Fitting a nanobody to a putative restriction endonuclease domain

The surface this nanobody covers is the side of a helix and the loops around it. The helix offers methionine and leucine side chains, while the loops add a proline, a tyrosine and negatively charged glutamates. The target is a putative restriction endonuclease domain-containing protein from Actinomycetes.

Target sequence: MTPSTAAHAQMTLTDFETLARRAPETVTLEFVNGKLGVKPLPDQRHGAIVMWLLRQCMQQRPELALYPEQGLKVESYRTGRARADGALAPYDHYAAQEGEWADPAGTLMVVEVTSFDPDADQRDRDEKRAAYAQADIPVYLLVDRDQDMLTVHSDPQDGMYRQTVSYAYGEAVTLPAPVRITLDTEKLKDYAN

Starting nanobody: QVQLQESGGGLVQAGGSLRLSCAASGNTRGLKIMGWYRQAPGKEREFVAAIYTSGIAAYADSVKGRFTISRDNAKNTVYLQMNSLKPEDTAVYYCASLNRGYWGQGTQVTVSS

In silico complex, binder last:
Amino acid sequence: MTPSTAAHAQMTLTDFETLARRAPETVTLEFVNGKLGVKPLPDQRHGAIVMWLLRQCMQQRPELALYPEQGLKVESYRTGRARADGALAPYDHYAAQEGEWADPAGTLMVVEVTSFDPDADQRDRDEKRAAYAQADIPVYLLVDRDQDMLTVHSDPQDGMYRQTVSYAYGEAVTLPAPVRITLDTEKLKDYAN
Amino acid sequence: QVQLQESGGGLVQAGGSLRLSCAASGNTRGLKIMGWYRQAPGKEREFVAAIYTSGIAAYADSVKGRFTISRDNAKNTVYLQMNSLKPEDTAVYYCASLNRGYWGQGTQVTVSS
């Protein structure tokens, strides 16, 4: 029996934050759609992809910063806490906020990089995407390592991203306003399996 | 609320080595990714290296193979071992918490030819 996946999800947000604060530093917890989740640990290629993206963003928009492993307050069923693999925001945007979980307002893009996991539940990915749309984060970038593809979601309305464009590794990827960055993704082929 | 203090900078001859340290103090919970940036006079800030709590590290191409980042989670300290230094490595090196957006004051590294 898993407490976070029970049909009635009894953990409160306060209980979650207490648990997350006490967890070992190597364990990353999320609370999305009323469910406690353990975020997979990044492997070397995952970290390389995030840092590659960080460099691309810094080169093109030096007034912005990509914040890896950024905790965000999300608007989902029963309010949630998501840990994005990256969050793009103005330089110093999160520095004034207390605690582990930031208000998503002012975040221009969130990034998720998949972990290879043959048991991955697609519903968990769908719920996290919906939570980011409900938080009105303008752009959601998925780096799908299983398919060697990037997917750009934009135009959040009514808890859904209304636009979705997918690219293979090696294609130039346009991140729309307010991000306005074009990714040269050839380097991602070096991190593919 | 978090203070990052760099040390270990200085003047070194090309081909030499330096080891930078960065100690974090204050409310250090959640420093999941720590790292180093650098900025040379008249240039944009440049990513150097980062390391996750798990020990997974990433490097800029310009330093890969010469620099090694490591961390001691119990001491909240991150290290940058810089070998085979070149004059082009001359910069102010900043310790950072990449995921929380904190920065140190920086330490000067100068590599003379």

All structures and binding outcomes here are computational estimates, and none has been measured. Numbering runs sequentially along each chain, without an antibody numbering scheme.

At the start, binder Phe47, Ala50, Ala58 and Leu98 gather around Met51 on the target's helix. The first binding loop, CDR1, reaches target Glu25, and CDR2 lies near target Gln44. Each round makes replacements in the best nanobody so far, called the reference.

Round 1 changes threonine 53 to arginine and is predicted to strengthen binding. In CDR2, Thr53 only grazes target Glu25 and Thr26. The longer, positively charged arginine rests against that glutamate and forms a salt bridge with it, which probably explains the gain. Arg53 joins the reference.

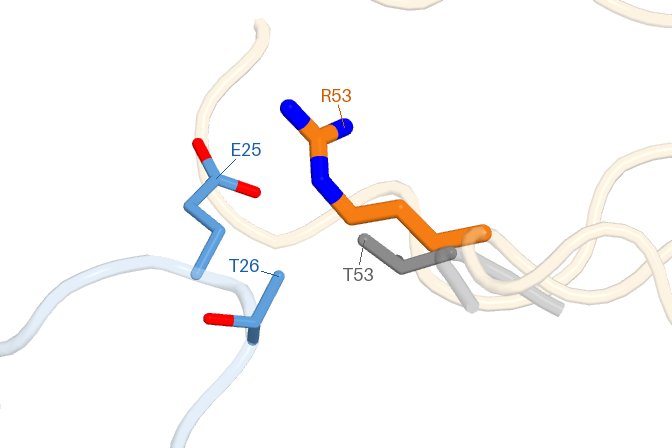
Threonine 53 to arginine beside target Glu25 and Thr26, with the old side chain gray, the new one orange and the target's residues blue. The close-ups each come from a single predicted structure, whose polar contacts are dashed; the text counts only contacts that most of the models share.

Round 2, tyrosine 52 to serine, comes out far behind in the prediction. The CDR2 tyrosine lies against target Pro42, Gly47 and Met51, whereas the serine variant cannot be placed reliably on the target. With the rest of this reference unchanged, losing the broad ring seems to remove packing that nothing makes up for.

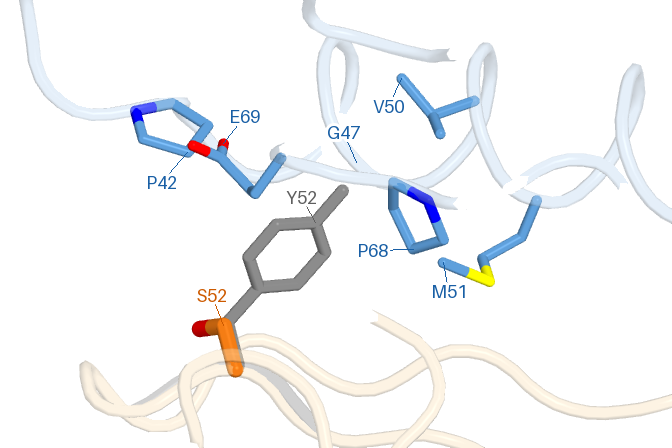
Tyrosine 52 to serine, overlaid on the reference pose near target Pro42, Gly47 and Met51.

Round 3 pairs arginine 29 to tyrosine with tyrosine 52 to phenylalanine, and predicted binding weakens sharply. Arg29 in CDR1 forms a salt bridge with target Glu25 and hydrogen bonds to the target backbone at Ala20, Arg21 and Ala23. Tyrosine there finds no lasting partner. The nanobody sits differently, with its Phe52 against target Arg22, Ala23 and Pro24. Losing the arginine's polar contacts may contribute, but the two replacements cannot be judged separately.

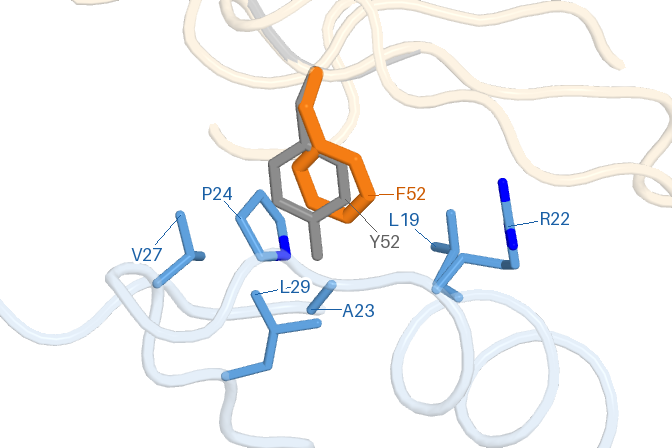
Tyrosine 52 to phenylalanine near target Arg22, Ala23 and Pro24, with the old binder overlaid on the new pose.

In round 4, isoleucine 56 to serine is predicted to weaken binding greatly. Ile56 in CDR2 leans on target Asp43 and Gln44, and with serine no dependable binding arrangement emerges. Even polar residues have carbon atoms to pack against, and a small hydroxyl side chain probably covers them poorly.

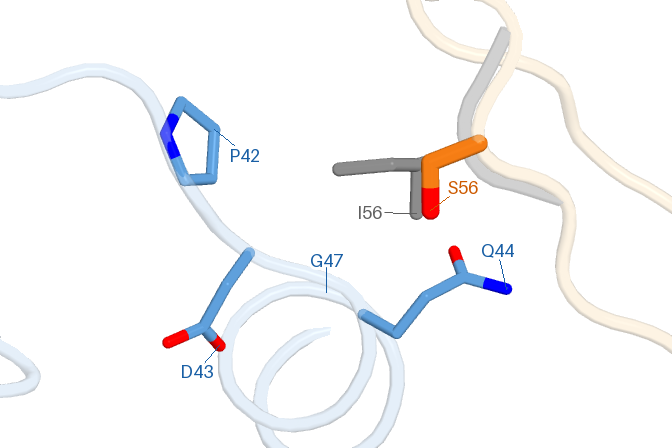
Isoleucine 56 to serine, overlaid on the reference pose near target Asp43 and Gln44.

Round 5 changes lysine 32 to asparagine and leucine 98 to phenylalanine, and the pair comes out ahead in the prediction. Lys32 in CDR1 touches target Glu69 but also holds its positive charge near target Arg83. Neutral asparagine hydrogen bonds to the glutamate and should avoid the repulsion. In CDR3, the larger Phe98 keeps leucine's contact with target Pro68 and trades target Met51 for Leu54.

Either replacement could account for the gain, which comes although binder Arg29 loses its salt bridge to target Glu25. Both are carried forward alongside Arg53.

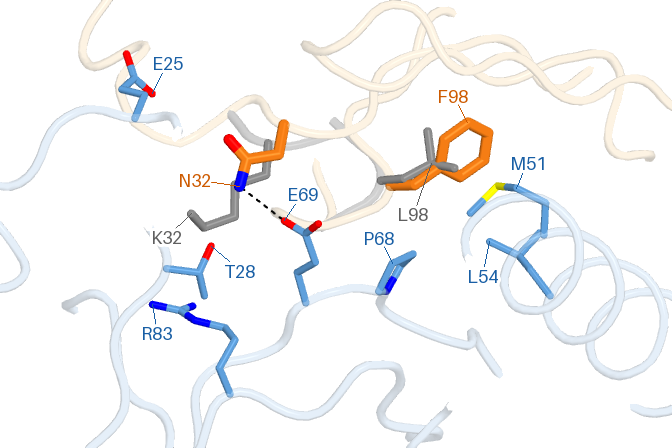
Leucine 98 to phenylalanine and lysine 32 to asparagine, with target Met51, Leu54, Pro68, Glu69 and Arg83.

Round 6 combines asparagine 32 to glycine, tyrosine 52 to phenylalanine and phenylalanine 98 to leucine. Predicted binding is much weaker. Glycine has no side chain to keep the hydrogen bond to target Glu69, and the nanobody adopts another pose. Its Phe52 meets target Val27, Leu29 and Val38, while its Leu98 pairs backbone to backbone with target Leu36. These new contacts apparently do not repay the loss of the old ones around the helix.

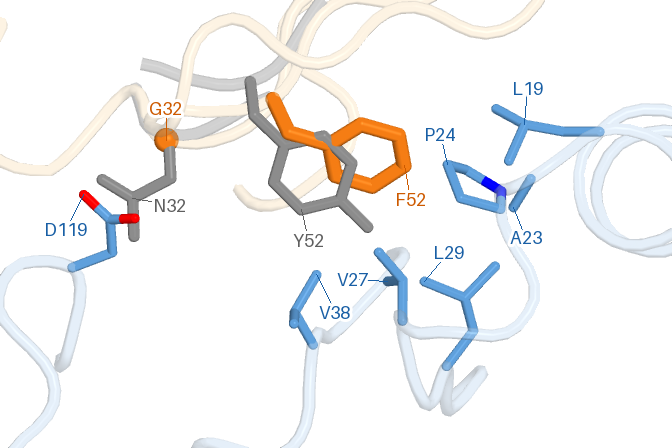
Tyrosine 52 to phenylalanine and asparagine 32 to glycine near target Val27, Leu29, Val38 and Asp119, with the old binder overlaid on the new pose.

Round 7 brings isoleucine 56 to valine, tyrosine 59 to aspartate and glycine 101 to valine, and lands far behind in the prediction. Binder Val56 touches target Gln44 and Gly47, where isoleucine touches Asp43 and Gln44. The other two positions go from glancing contact to closer engagement: the backbone of binder Asp59 hydrogen bonds to target Arg55, and binder Val101 rests on target Tyr67. Elsewhere, binder Gly30 loses its backbone hydrogen bond to target Glu25. The contacts alone do not explain so large a drop.

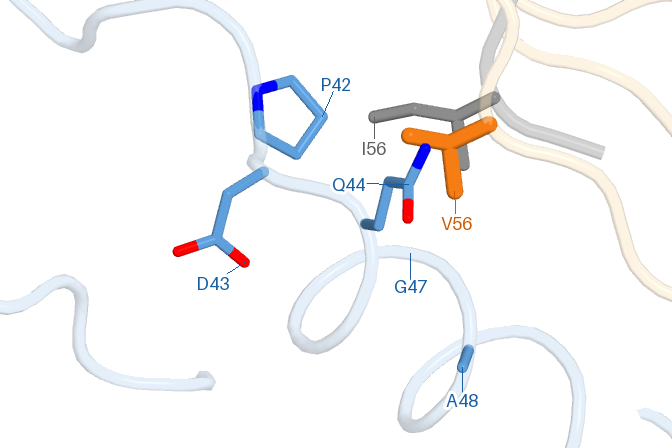
Isoleucine 56 to valine beside target Asp43, Gln44 and Gly47.

Round 8 changes isoleucine 33 to valine, tyrosine 52 to serine and alanine 57 to threonine. Together they are predicted to strengthen binding. The pose shifts, and Val33 in CDR1 sits against target Met51 and Pro68, where isoleucine meets Pro68 and Glu69. Binder Ser52 and Thr57 only brush target Met51, giving up the tyrosine's packing and the alanine's backbone hydrogen bond to target Gln44.

Unchanged residues move too. Binder Ile56 gains target Gly47, Ala48 and Met51, while binder Phe47 and Ala50 leave that methionine. Removing the ring may let CDR2 settle differently along the helix, provided the surrounding residues allow it. The same serine fares badly in round 2, so its effect appears to depend on context. All three replacements enter the reference.

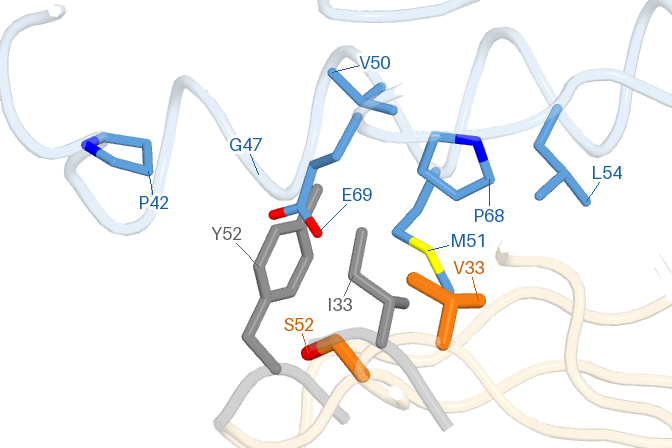
Isoleucine 33 to valine and tyrosine 52 to serine, with target Pro42, Gly47, Met51, Pro68 and Glu69.

Round 9 tries serine 54 to proline, isoleucine 56 to valine and glycine 101 to alanine, and the prediction puts it far behind. In the reference, Ser54 hydrogen bonds to target Gln44, Ile56 spans the target helix from Gln44 to Met51, and Gly101 is marginal. The variant has no trustworthy placement. Proline removes a hydroxyl and restricts the backbone, and valine has less reach, so either could unsettle CDR2.

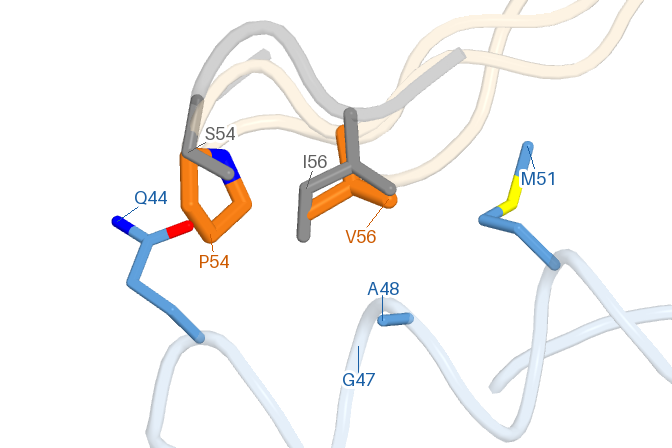
Isoleucine 56 to valine and serine 54 to proline beside target Gln44, Gly47, Ala48 and Met51.

In round 10, threonine 28 to isoleucine, arginine 100 to threonine and glycine 101 to aspartate are predicted to weaken binding severely. Binder Thr28 skims target Glu25, and binder Arg100 and Gly101 skim the area around target Tyr67 and Ala95. Such light contacts do not explain why the variant's pose becomes uncertain. A more negative CDR3 or the loss of glycine's flexibility might be involved.

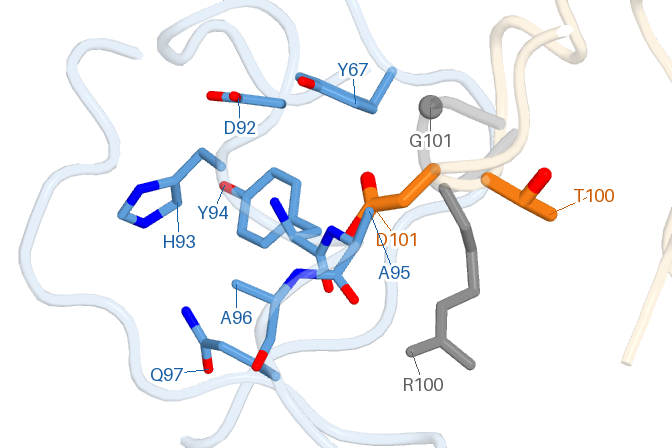
Glycine 101 to aspartate and arginine 100 to threonine, overlaid on the reference pose near target Tyr67, Asp92, Tyr94 and Ala95.

Round 11 changes asparagine 32 to leucine and phenylalanine 98 to leucine, and comes out far behind in the prediction. The reference's Asn32 hydrogen bonds to target Glu69, and its Phe98 now reaches target Leu54, Met58 and Pro68. No convincing pose appears for the variant. Leucine's side chain cannot hydrogen bond to a glutamate, and it probably fills the nonpolar patch less well than a ring does.

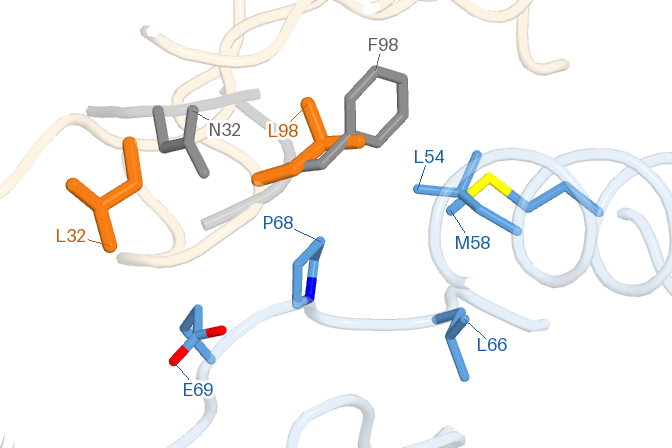
Phenylalanine 98 to leucine and asparagine 32 to leucine, with target Leu54, Met58, Pro68 and Glu69.

Round 12 combines glycine 30 to lysine, isoleucine 56 to histidine and alanine 58 to leucine. Predicted binding weakens steeply. In the reference, the Gly30 backbone hydrogen bonds to target Glu25, while Ile56 and Ala58 both touch target Met51. The variant cannot be positioned with confidence, perhaps because it puts bulkier groups where the fit is already close.

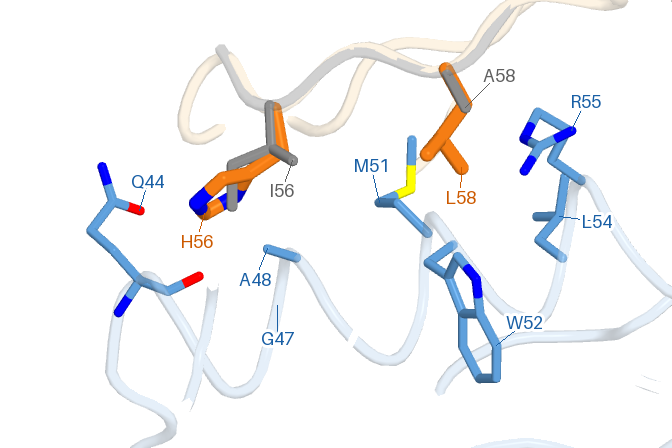
Isoleucine 56 to histidine and alanine 58 to leucine, overlaid on the reference pose near target Gln44, Ala48, Met51 and Arg55.

Round 13 makes three CDR1 replacements, arginine 29 to phenylalanine, leucine 31 to tyrosine and valine 33 to leucine, and falls far behind in the prediction. Its pose is unresolved. Phenylalanine cannot reproduce the arginine's hydrogen bond to the backbone of target Ala23, and leucine may fit less neatly than valine against target Met51 and Pro68. Binder Leu31 has no consistent target contact to lose, though replacing it could alter the loop.

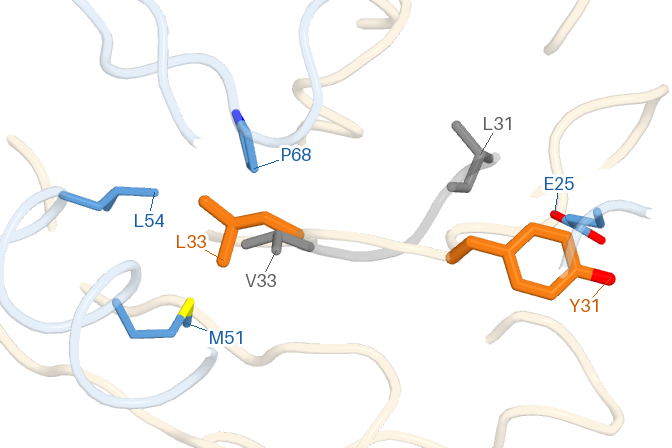
Valine 33 to leucine and leucine 31 to tyrosine, overlaid on the reference pose near target Glu25, Met51, Leu54 and Pro68.

Round 14 changes serine 52 to tyrosine and phenylalanine 98 to leucine, which is predicted to weaken binding. The restored tyrosine covers target Pro42, Gly47, Met51 and Glu69, much more than serine does. However, the pose shifts: binder Leu98 meets target Met51 in place of Leu54 and Met58, binder Val33 leaves target Met51, and framework Arg45 loses its hydrogen bond and packing with target Tyr91. The losses seem to outweigh the extra contact at one position.

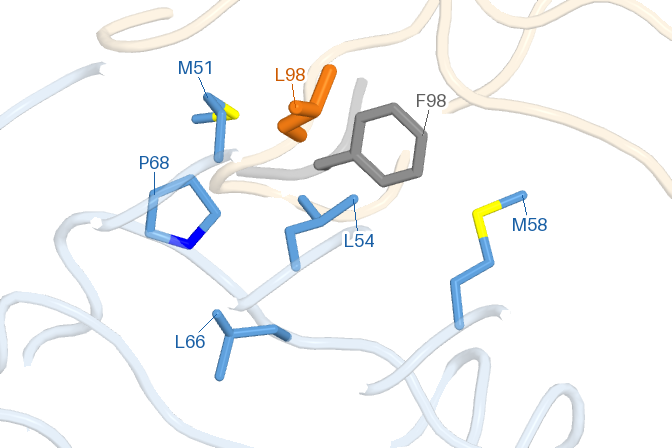
Phenylalanine 98 to leucine among target Met51, Leu54, Met58 and Pro68.

Round 15, threonine 57 to alanine, comes out behind in the prediction. Thr57 in CDR2 lightly touches target Met51, and alanine makes no stable contact, although framework Tyr37 picks up target Tyr91. This single reversal shows that threonine contributes to the reference's predicted binding, but the contacts hardly say why. Its branched side chain may help shape the loop.

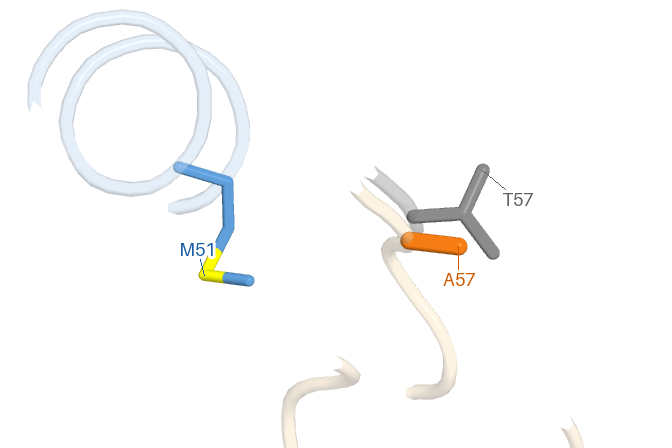
Threonine 57 to alanine beside target Met51.

Round 16 changes arginine 29 to tyrosine, phenylalanine 98 to lysine and asparagine 99 to tyrosine, and predicted binding is far weaker. The reference's Asn99 hydrogen bonds to target Glu69 and the backbone of target Pro68. In the variant, CDR3 lands on another surface, where Lys98 forms a salt bridge with target Glu171 but sits near the like charge of target Lys189. Binder Tyr99 hydrogen bonds to the target backbone at Asp148 and Tyr169, and binder Tyr29 has no regular partner. A charged lysine probably suits the original nonpolar patch poorly, though all three replacements may matter.

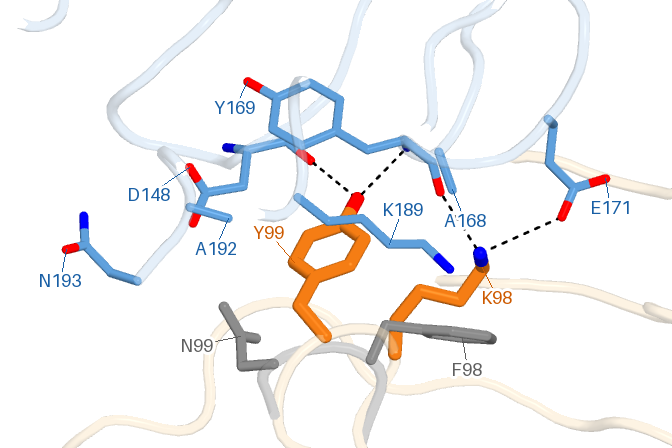
Asparagine 99 to tyrosine and phenylalanine 98 to lysine near target Asp148, Tyr169, Glu171 and Lys189, with the old binder overlaid on the new pose.

The best design overall is the reference from round 8, which differs from the start by Asn32, Val33, Ser52, Arg53, Thr57 and Phe98. It comes out far ahead of the starting nanobody in the prediction, and its interface is modelled with confidence.

Final nanobody: QVQLQESGGGLVQAGGSLRLSCAASGNTRGLNVMGWYRQAPGKEREFVAAISRSGITAYADSVKGRFTISRDNAKNTVYLQMNSLKPEDTAVYYCASFNRGYWGQGTQVTVSS

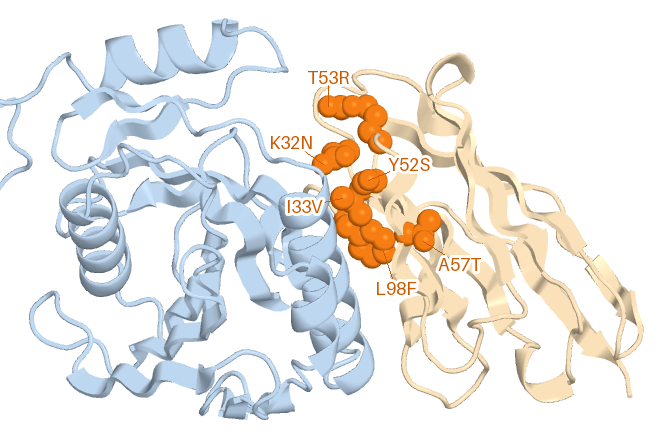
The final complex, with the target pale blue, the binder pale orange and the side chains that differ from the start as orange spheres.

The predictions favor a nonpolar center fitted to the target's helix. That means an aromatic ring at binder position 98 against target Leu54, Met58 and Pro68, compact Val33 and Ala58 beside target Met51, and isoleucine at 56 along the helix. Every variant replacing that isoleucine falls far behind, although only serine is tested alone. Small Ser52 is favored only in combination with other replacements, and threonine is preferred to alanine at 57. Framework Tyr37, Arg45, Phe47 and Trp103 extend the interface over target Met58 and Tyr91.

Around that center, the predictions favor matched polar partners: binder Arg53 and the Gly30 backbone for target Glu25, binder Arg29 for the nearby target backbone, neutral binder Asn32 and Asn99 for target Glu69, and binder Ser54 for target Gln44. The cautions are less certain, because they come from grouped replacements. They suggest avoiding positive charge at binder positions 32 and 98, extra bulk at 30 and 58, and nonpolar or aromatic side chains in place of the hydrogen bonding residues at the rim.